The target is [ribosomal protein bS18]-alanine N-acetyltransferase from Rhodobacterales.

Target sequence: MTPEQLEAIHEAAFTQTRPWSASEFSSFLESPLCFLVTNDESFALGRVIGPEAELLTLAVHPMTQGKGLGRICLEQFESAAQIRGAEESFLEVAADNTPAISLYKTNGYTQISHRKNYYETTDGTRRDALIFRKSLIF

Starting minibinder sequence: SKRYARSLRFMIENTNDEALRRELEELLASIFAADDSDEAEQAIFDRFWPLAFYFAYLIDGFPPEYLQ

The predicted pose of the binder on its target:
């Protein structure tokens, strides 16, 4: 999957926040810390620092939603992170992103922090972010 | 709680930034002094992740405020 394809999927999936550009995806993919997992019209971008993984973004194209691809991509990310030595995973999600929050909670993530006015939306308002964590060892 | 200690050691060993290394070493030392309370864990997390973002920024050149 090319940076331009990633940009298109991200823009389609994230209408309330600034979509990441192809240049930004290209830079992430060149990082020795980052990795990409893909599944049809969906993807997850991850980063591992020692035993800590971060899910940087997870996007499912709207035309493919309802097929469980979010869960599948999340599981692929977690497996790839474990191969890279991760023992736990964390992520940041907009507090009003109810579908994503539901995905993470039903897949073993728990909230560990709440950051007020963390990011700016396309209409100029600021939104809170939630920080979630999951252990990848049992 | 020794949570994050291995990540801190990894970053200490893999950064060339002396100021960041010093901050990482100070946090690592404080982890061994901390109790296992939720307050101590939250304080450790609040220090850890900005340093981890900065470590990653030094390697990949992408500012942390653009990561969502």
């Amino acid at each position: 999957m090319t940076p331009e394809q990633l940009e298109a999927i991200h823009e389609a999936a994230f209408t309330q926040t600034r979509p990441w550009s192809a240049s930004e995806f290209s830079s992430f993919l060149e990082s020795p810390l980052c990795f990409l997992v893909t599944n049809d019209e969906s993807f997850a971008l991850g980063r591992v620092i020692g035993p800590e993984a971060e899910l940087l973004t997870l996007a499912v194209h709207p035309m493919t939603q309802g097929k469980g691809l979010g869960r599948i991509c999340l599981e692929q990310f977690e497996s790839a992170a474990q191969i890279r030595g991760a023992e736990e995973s964390f992520l940041e999600v907009a507090a009003d992103n109810t579908p994503a929050i539901s995905l993470y909670k039903t897949n073993g993530y728990t909230q560990i922090s709440h950051r007020k006015n963390y990011y700016e939306t396309t209409d100029g308002t600021r939104r809170d972010a939630l920080i979630f964590r999951k252990s990848l060892i049992f | 709680s020794k949570r994050y200690a291995r990540s801190l050691r990894f970053m200490i060993e893999n950064t060339n930034d002396e100021a960041l290394r010093r901050e990482l070493e100070e946090l690592l030392a404080s982890i061994f002094a901390a109790d296992d309370s939720d307050e101590a864990e939250q304080a450790i997390f609040d220090r850890f992740w900005p340093l981890a973002f900065y470590f990653a920024y030094l390697i990949d050149g992408f500012p942390p405020e653009y990561l969502q």

All structures and binding outcomes described here are computed predictions, not measurements.

What happens when S7P puts a proline into the binder's first helix?

Prediction: The variant comes out behind the parent, meaning the best design so far, here the starting sequence. Binder S7 hydrogen-bonds to the backbone of target I49, whereas the proline variant cannot be placed reliably on the target. Proline lacks both a hydroxyl and a backbone amide hydrogen, so it may disturb the helix as well as the contact.

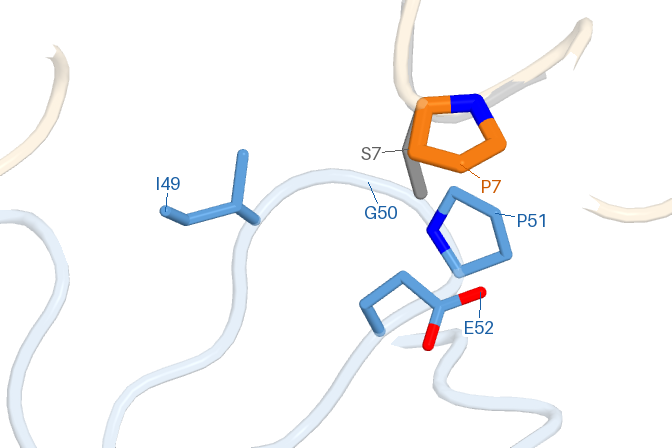
S7P near target I49, G50, P51 and E52, with the old side chain gray, the new one orange and target residues blue. Only one of the repeated predictions is pictured each time, with dashes for its possible hydrogen bonds; the text follows the consensus of the predictions, so the two can differ.

How does M11V, a shorter, branched side chain in the same helix, fare?

Prediction: It is predicted to be tolerated, with no real gain, and the parent stays. Binder M11 rests against target I49, which valine only grazes. Binder S7 also moves its hydrogen bond from the I49 backbone to target E52, suggesting that neither original contact is essential.

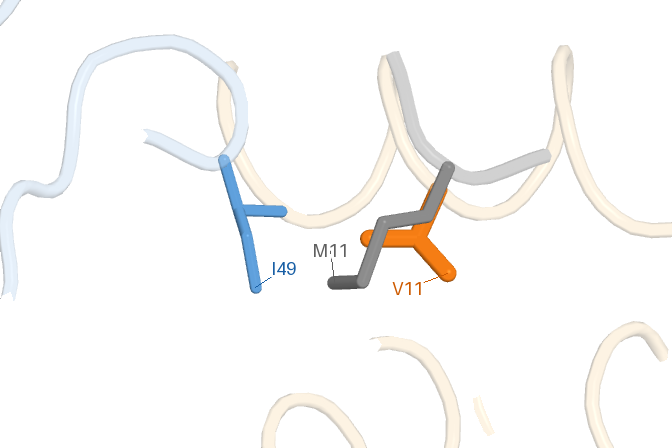
M11V beside target I49.

What does S7N do by exchanging a hydroxyl for an amide?

Prediction: It is computed to be unfavorable. Serine's bond to the backbone of target I49 gives way to an uncertain binding arrangement. Asparagine can also form hydrogen bonds, so polarity alone seems insufficient here.

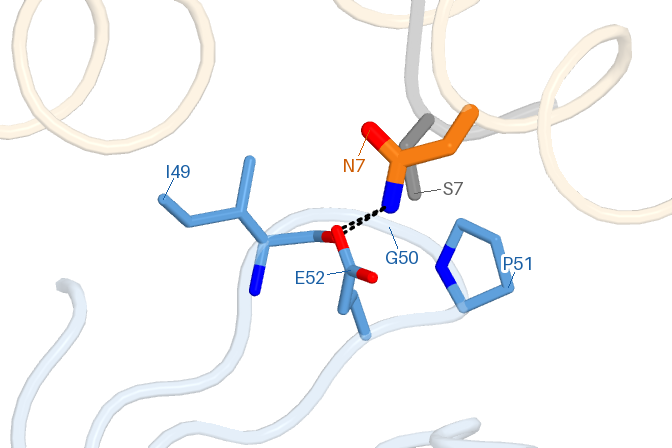
S7N with target I49, G50, P51 and E52.

How does the longer amide of S7Q compare with the parent's serine?

Prediction: This variant also comes out behind. Where serine reaches the backbone of target I49, glutamine yields no dependable model of the complex. Glutamine generally suits helices, so limited room is a likelier explanation than a weakened helix.

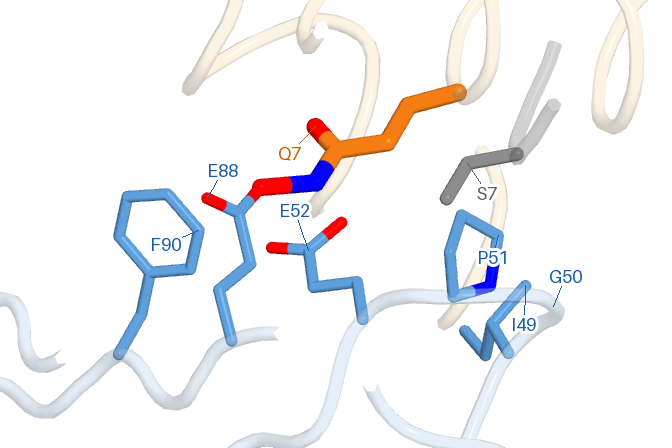
S7Q near target I49 through E52, E88 and F90.

What follows when A56W places a large aromatic group in the binder's third helix?

Prediction: The substitution is computed to be neutral and is not kept. Binder A56 touches target R47, while tryptophan also spreads across I49, E52, A53 and E54. The binder's first helix trades contacts: Y4 gains target E88 and S7 switches to E52, but R6 loses P51 and M11 loses I49. These gains and losses may cancel.

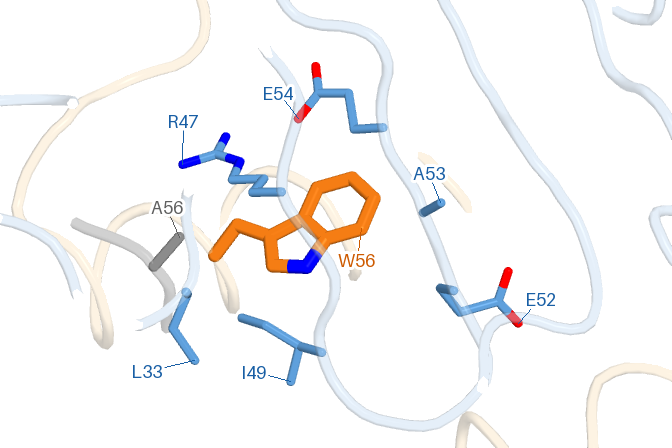
A56W among target L33, R47, I49, E52, A53 and E54.

What about an aliphatic side chain at that position, A56L?

Prediction: It is predicted to be damaging. Alanine's packing against target R47 is replaced by a complex too uncertain to interpret. Size alone cannot be the reason, since the larger tryptophan is tolerated, and the contacts leave the difference unexplained.

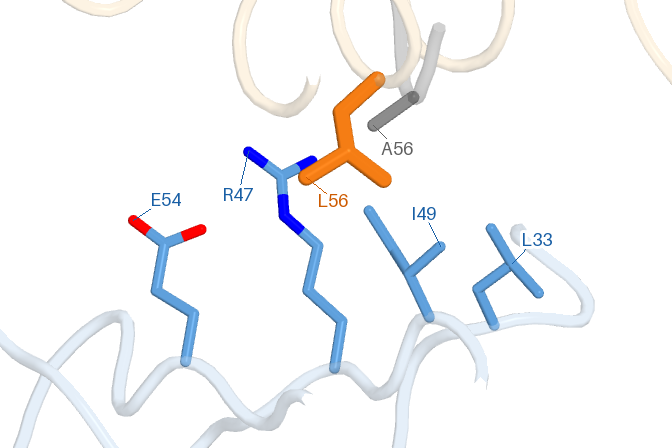
A56L with target L33, R47, I49 and E54.

How does the first helix respond to an aromatic ring in S7Y?

Prediction: The variant falls behind the parent. Tyrosine retains a hydroxyl, but no convincing placement emerges in which it could replace serine's bond to target I49. With proline, asparagine and glutamine also unfavorable, this position appears to need a small residue that leaves the helix intact.

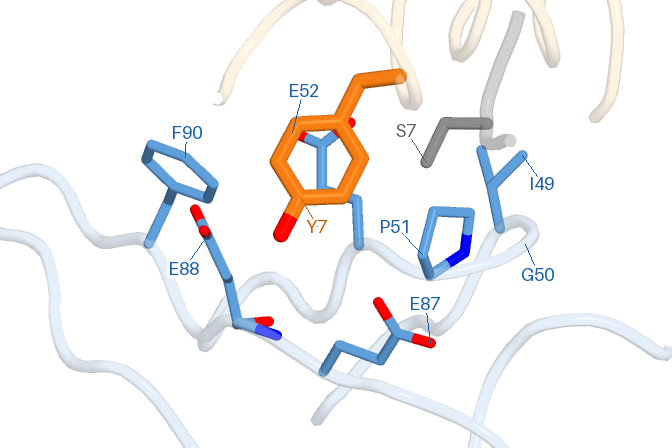
S7Y near target I49 through E52, E87, E88 and F90.

What is the effect of F62L, in the loop after the binder's third helix?

Prediction: It comes out level with the parent, which is retained. Binder F62 lies against E24 and F28 on a target helix, and leucine lies against S27 and F28. Binder R3 also gains packing with target R133. An aromatic ring is apparently unnecessary for reaching F28.

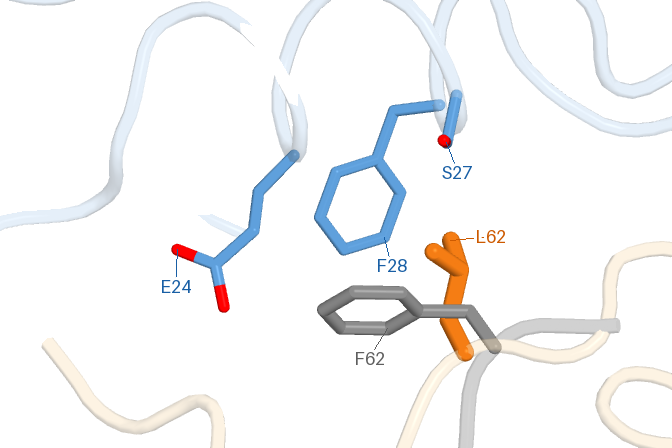
F62L beside target E24, S27 and F28.

What happens when D60Q removes a negative charge from the third helix?

Prediction: The change is computed to be unfavorable. Binder D60 forms a salt bridge with target R47, and with glutamine the binder's position becomes uncertain. A neutral amide cannot supply that charge pairing, which plausibly accounts for the setback.

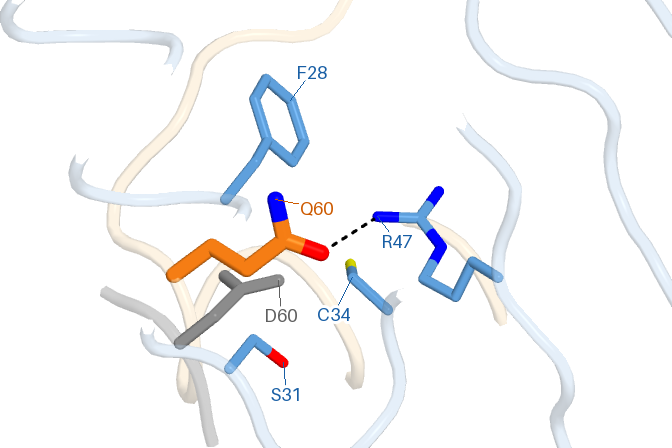
D60Q with target F28, S31, C34 and R47.

How does F48Q, an exchange of ring for amide in the third helix, fare?

Prediction: It comes out far ahead and becomes the parent. Binder F48 presses against target E52, whereas glutamine makes only light contact. Binder S7 now settles against E52 and gives up its bond to the backbone of target I49. A nonpolar ring is a poor neighbor for a carboxylate, so a slimmer, polar side chain may relieve crowding or let E52 remain better solvated.

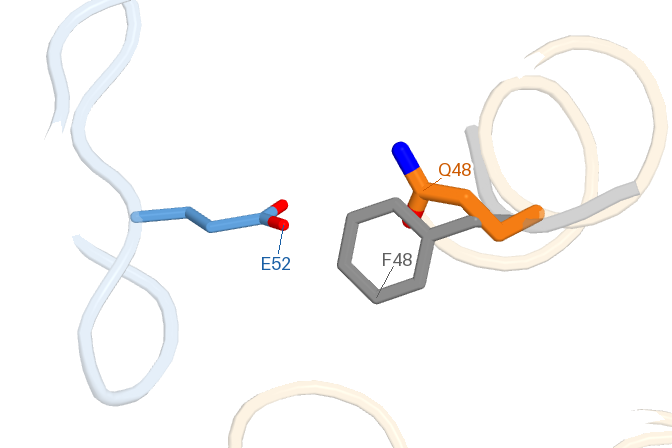
F48Q beside target E52.

With Q48 in place, what does the loop substitution F62V do?

Prediction: It is predicted to be strongly advantageous and is carried forward with F48Q. In the parent, binder F62 touches target F28, while valine touches both S27 and F28. The binder's tail also rearranges: Y66 moves from target W20 to F28 and gains a backbone hydrogen bond with R18, while L67 takes up W20. The compact side chain may let the loop settle more comfortably. Leucine's neutral result comes from a different parent, so the two are not directly comparable.

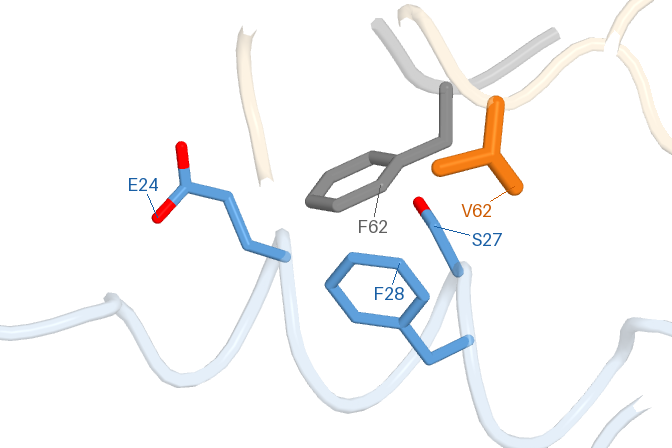
F62V with target E24, S27 and F28.

What comes of enlarging a residue in the binder's tail with L67W?

Prediction: It is predicted to be tolerated, without advantage, and is not adopted. Binder L67 nestles against target W20, F28 and L56, but tryptophan finds no consistent partner. Binder Y66 also loses its bond with target R18, while binder D60 gains packing with F28 and a salt bridge with R47. Either such gains compensate, or the leucine contacts matter less than they appear to.

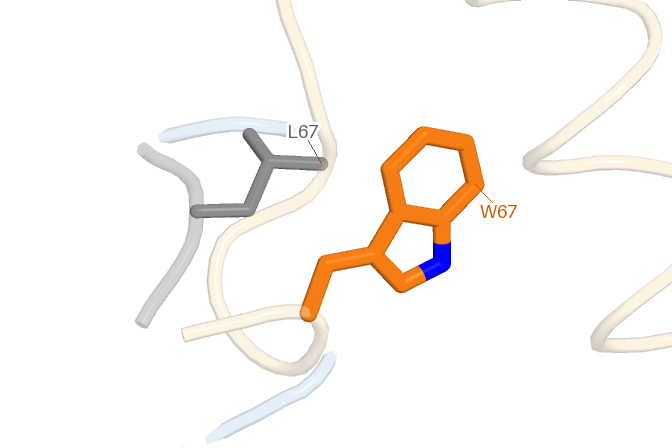
L67W, with the old binder laid onto the new pose.

What happens when F53K brings a positive charge into the third helix?

Prediction: The substitution is computed to be favorable and joins F48Q and F62V in the parent. Binder F53 leans on target E54, whereas lysine forms salt bridges with both E54 and E92. That attraction seems to outweigh the nearby positive charge of target R47. Elsewhere, binder Q42 gains a hydrogen bond to the backbone of target I112, and binder D60 engages F28 and R47, while binder R3, V62 and Y66 lose contacts. The same D60 gains accompany the neutral L67W, which points toward the lysine's charge pairing as the likelier benefit.

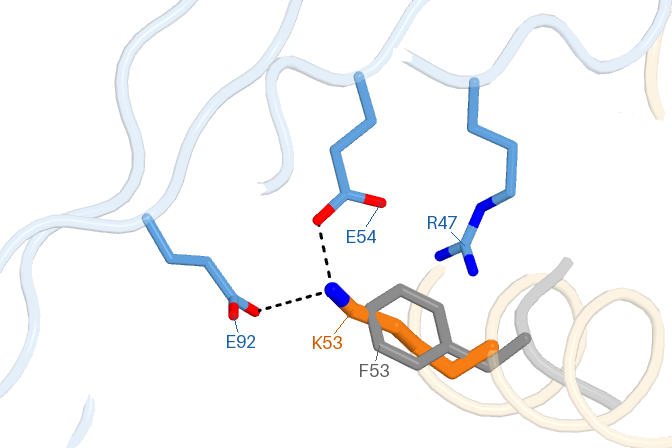
F53K among target R47, E54 and E92.

How does D60Q behave in this updated parent?

Prediction: It again comes out behind. Binder D60 pairs with target R47, hydrogen-bonds to S31 and sits against F28 and S31. Glutamine stays against S31 and bonds to target E30, but the salt bridge is gone, and binder E65 and Q68 lose hold of target R18. A setback in both backgrounds supports a need for negative charge here.

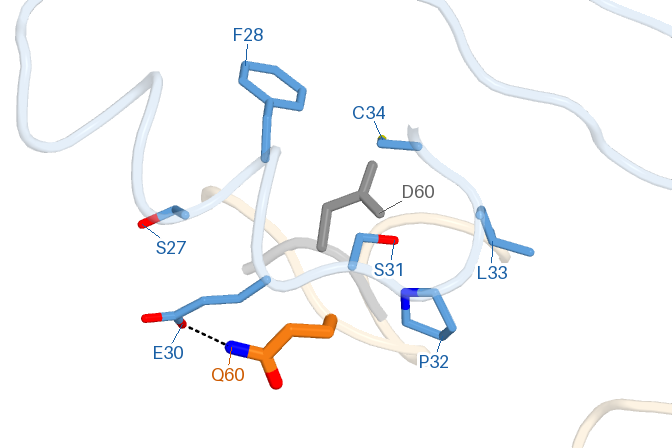
D60Q near target F28, E30, S31 and their neighbors.

What does a further positive charge in the third helix, W49R, do?

Prediction: It is predicted to be damaging. Binder W49 covers target E54, F90, E92 and I131 and donates a hydrogen bond to E92. Arginine makes salt bridges with E54 and E92 but no longer touches F90, and binder K53 loses its own bridge to E54. Arginine may be competing for acids that lysine already serves, while sacrificing a broad ring suited to this partly nonpolar surface.

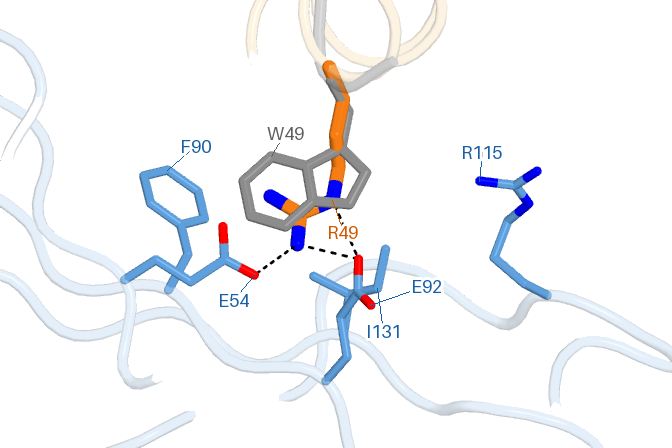
W49R with target E54, F90, E92, R115 and I131.

How does the binder's loop respond to V62Y?

Prediction: This variant is computed to be unfavorable. Binder V62 contacts target E24 and F28, while tyrosine keeps only F28. Target R18 also loses its salt bridge with binder E65 and its hydrogen bond with Q68, suggesting that the bulky ring displaces the tail.

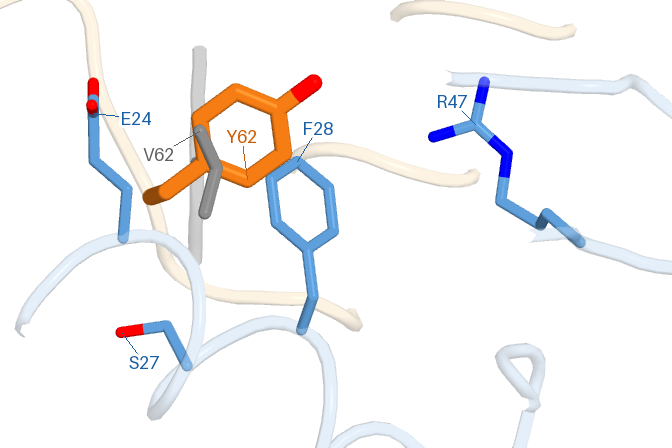
V62Y beside target E24, S27, F28 and R47.

What is the effect of F55E, which puts an acid in the third helix?

Prediction: The variant comes out far behind. Binder F55 makes a hydrophobic contact with target I49, and with glutamate there is no trustworthy bound arrangement. Burying a carboxylate against isoleucine would probably be costly. Compare binder positions 48 and 53, where the phenylalanines face acidic residues and polar replacements are favored.

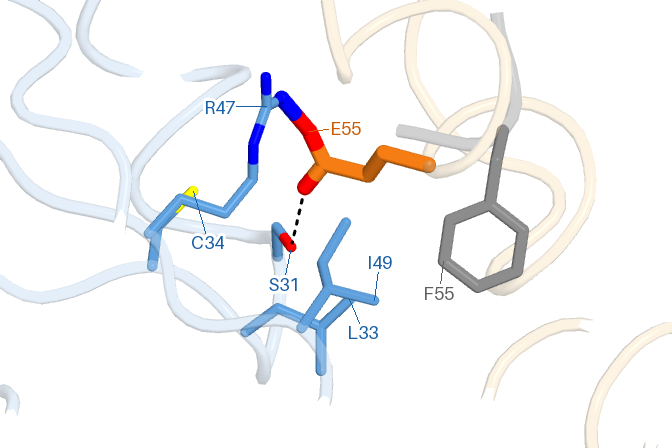
F55E near target S31, L33, C34, R47 and I49.

What happens when V62F restores the starting residue in the loop?

Prediction: The reversal is computed to be unfavorable, so valine stays. Phenylalanine keeps valine's contacts with target E24 and F28 and adds S27. However, binder D60 loses F28, and binder E65 and Q68 lose target R18. As with tyrosine, a ring here seems to cost the neighboring residues more than it gains locally.

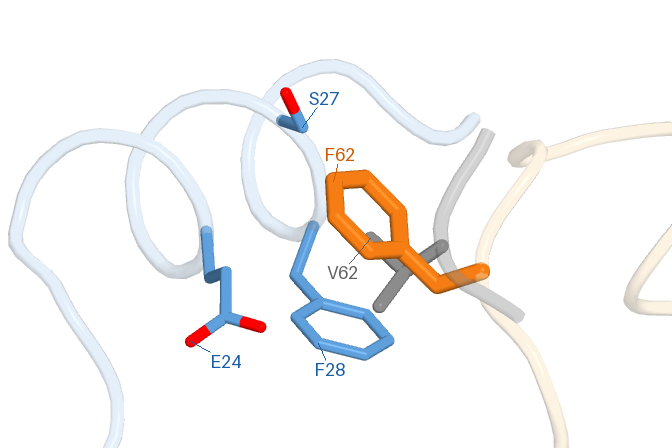
V62F with target E24, S27 and F28.

The best design overall combines F48Q, F53K and F62V. It comes out far ahead of the starting sequence in the prediction, with a confidently modelled interface.

Final sequence: SKRYARSLRFMIENTNDEALRRELEELLASIFAADDSDEAEQAIFDRQWPLAKYFAYLIDGVPPEYLQ

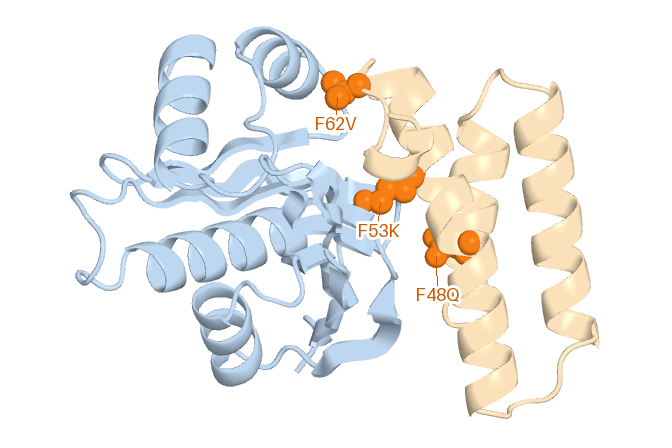
The final complex, with the target pale blue, the binder pale orange and the side chains of F48Q, F53K and F62V as orange spheres.

The predictions favor a binder whose third helix matches the mixed chemistry of the target's strands. Charged target residues are best met by polar or oppositely charged partners: binder Q48 hydrogen-bonds to E52 in the final model, K53 pairs with E54 and E92, and D60 pairs with R47. Nonpolar patches call for hydrophobic cover, with binder F55 on target I49 and W49 across F90 and I131. Binder F10, F45 and I59 add packing, and R3, R6 and D46 add salt bridges, although no variant tests these positions.

Compact side chains are favored at binder position 7, where serine fits beside target P51 and E52, and at position 62, where valine meets target F28 while the tail reaches R18. The changes to avoid, on these predictions, are proline or larger residues at 7, arginine at 49, an acid at 55, leucine at 56, loss of the charge at 60 and aromatic rings at 62. Extra contact alone does not ensure better predicted binding, so each substitution is best judged by the chemistry it faces and by what its neighbors gain or lose.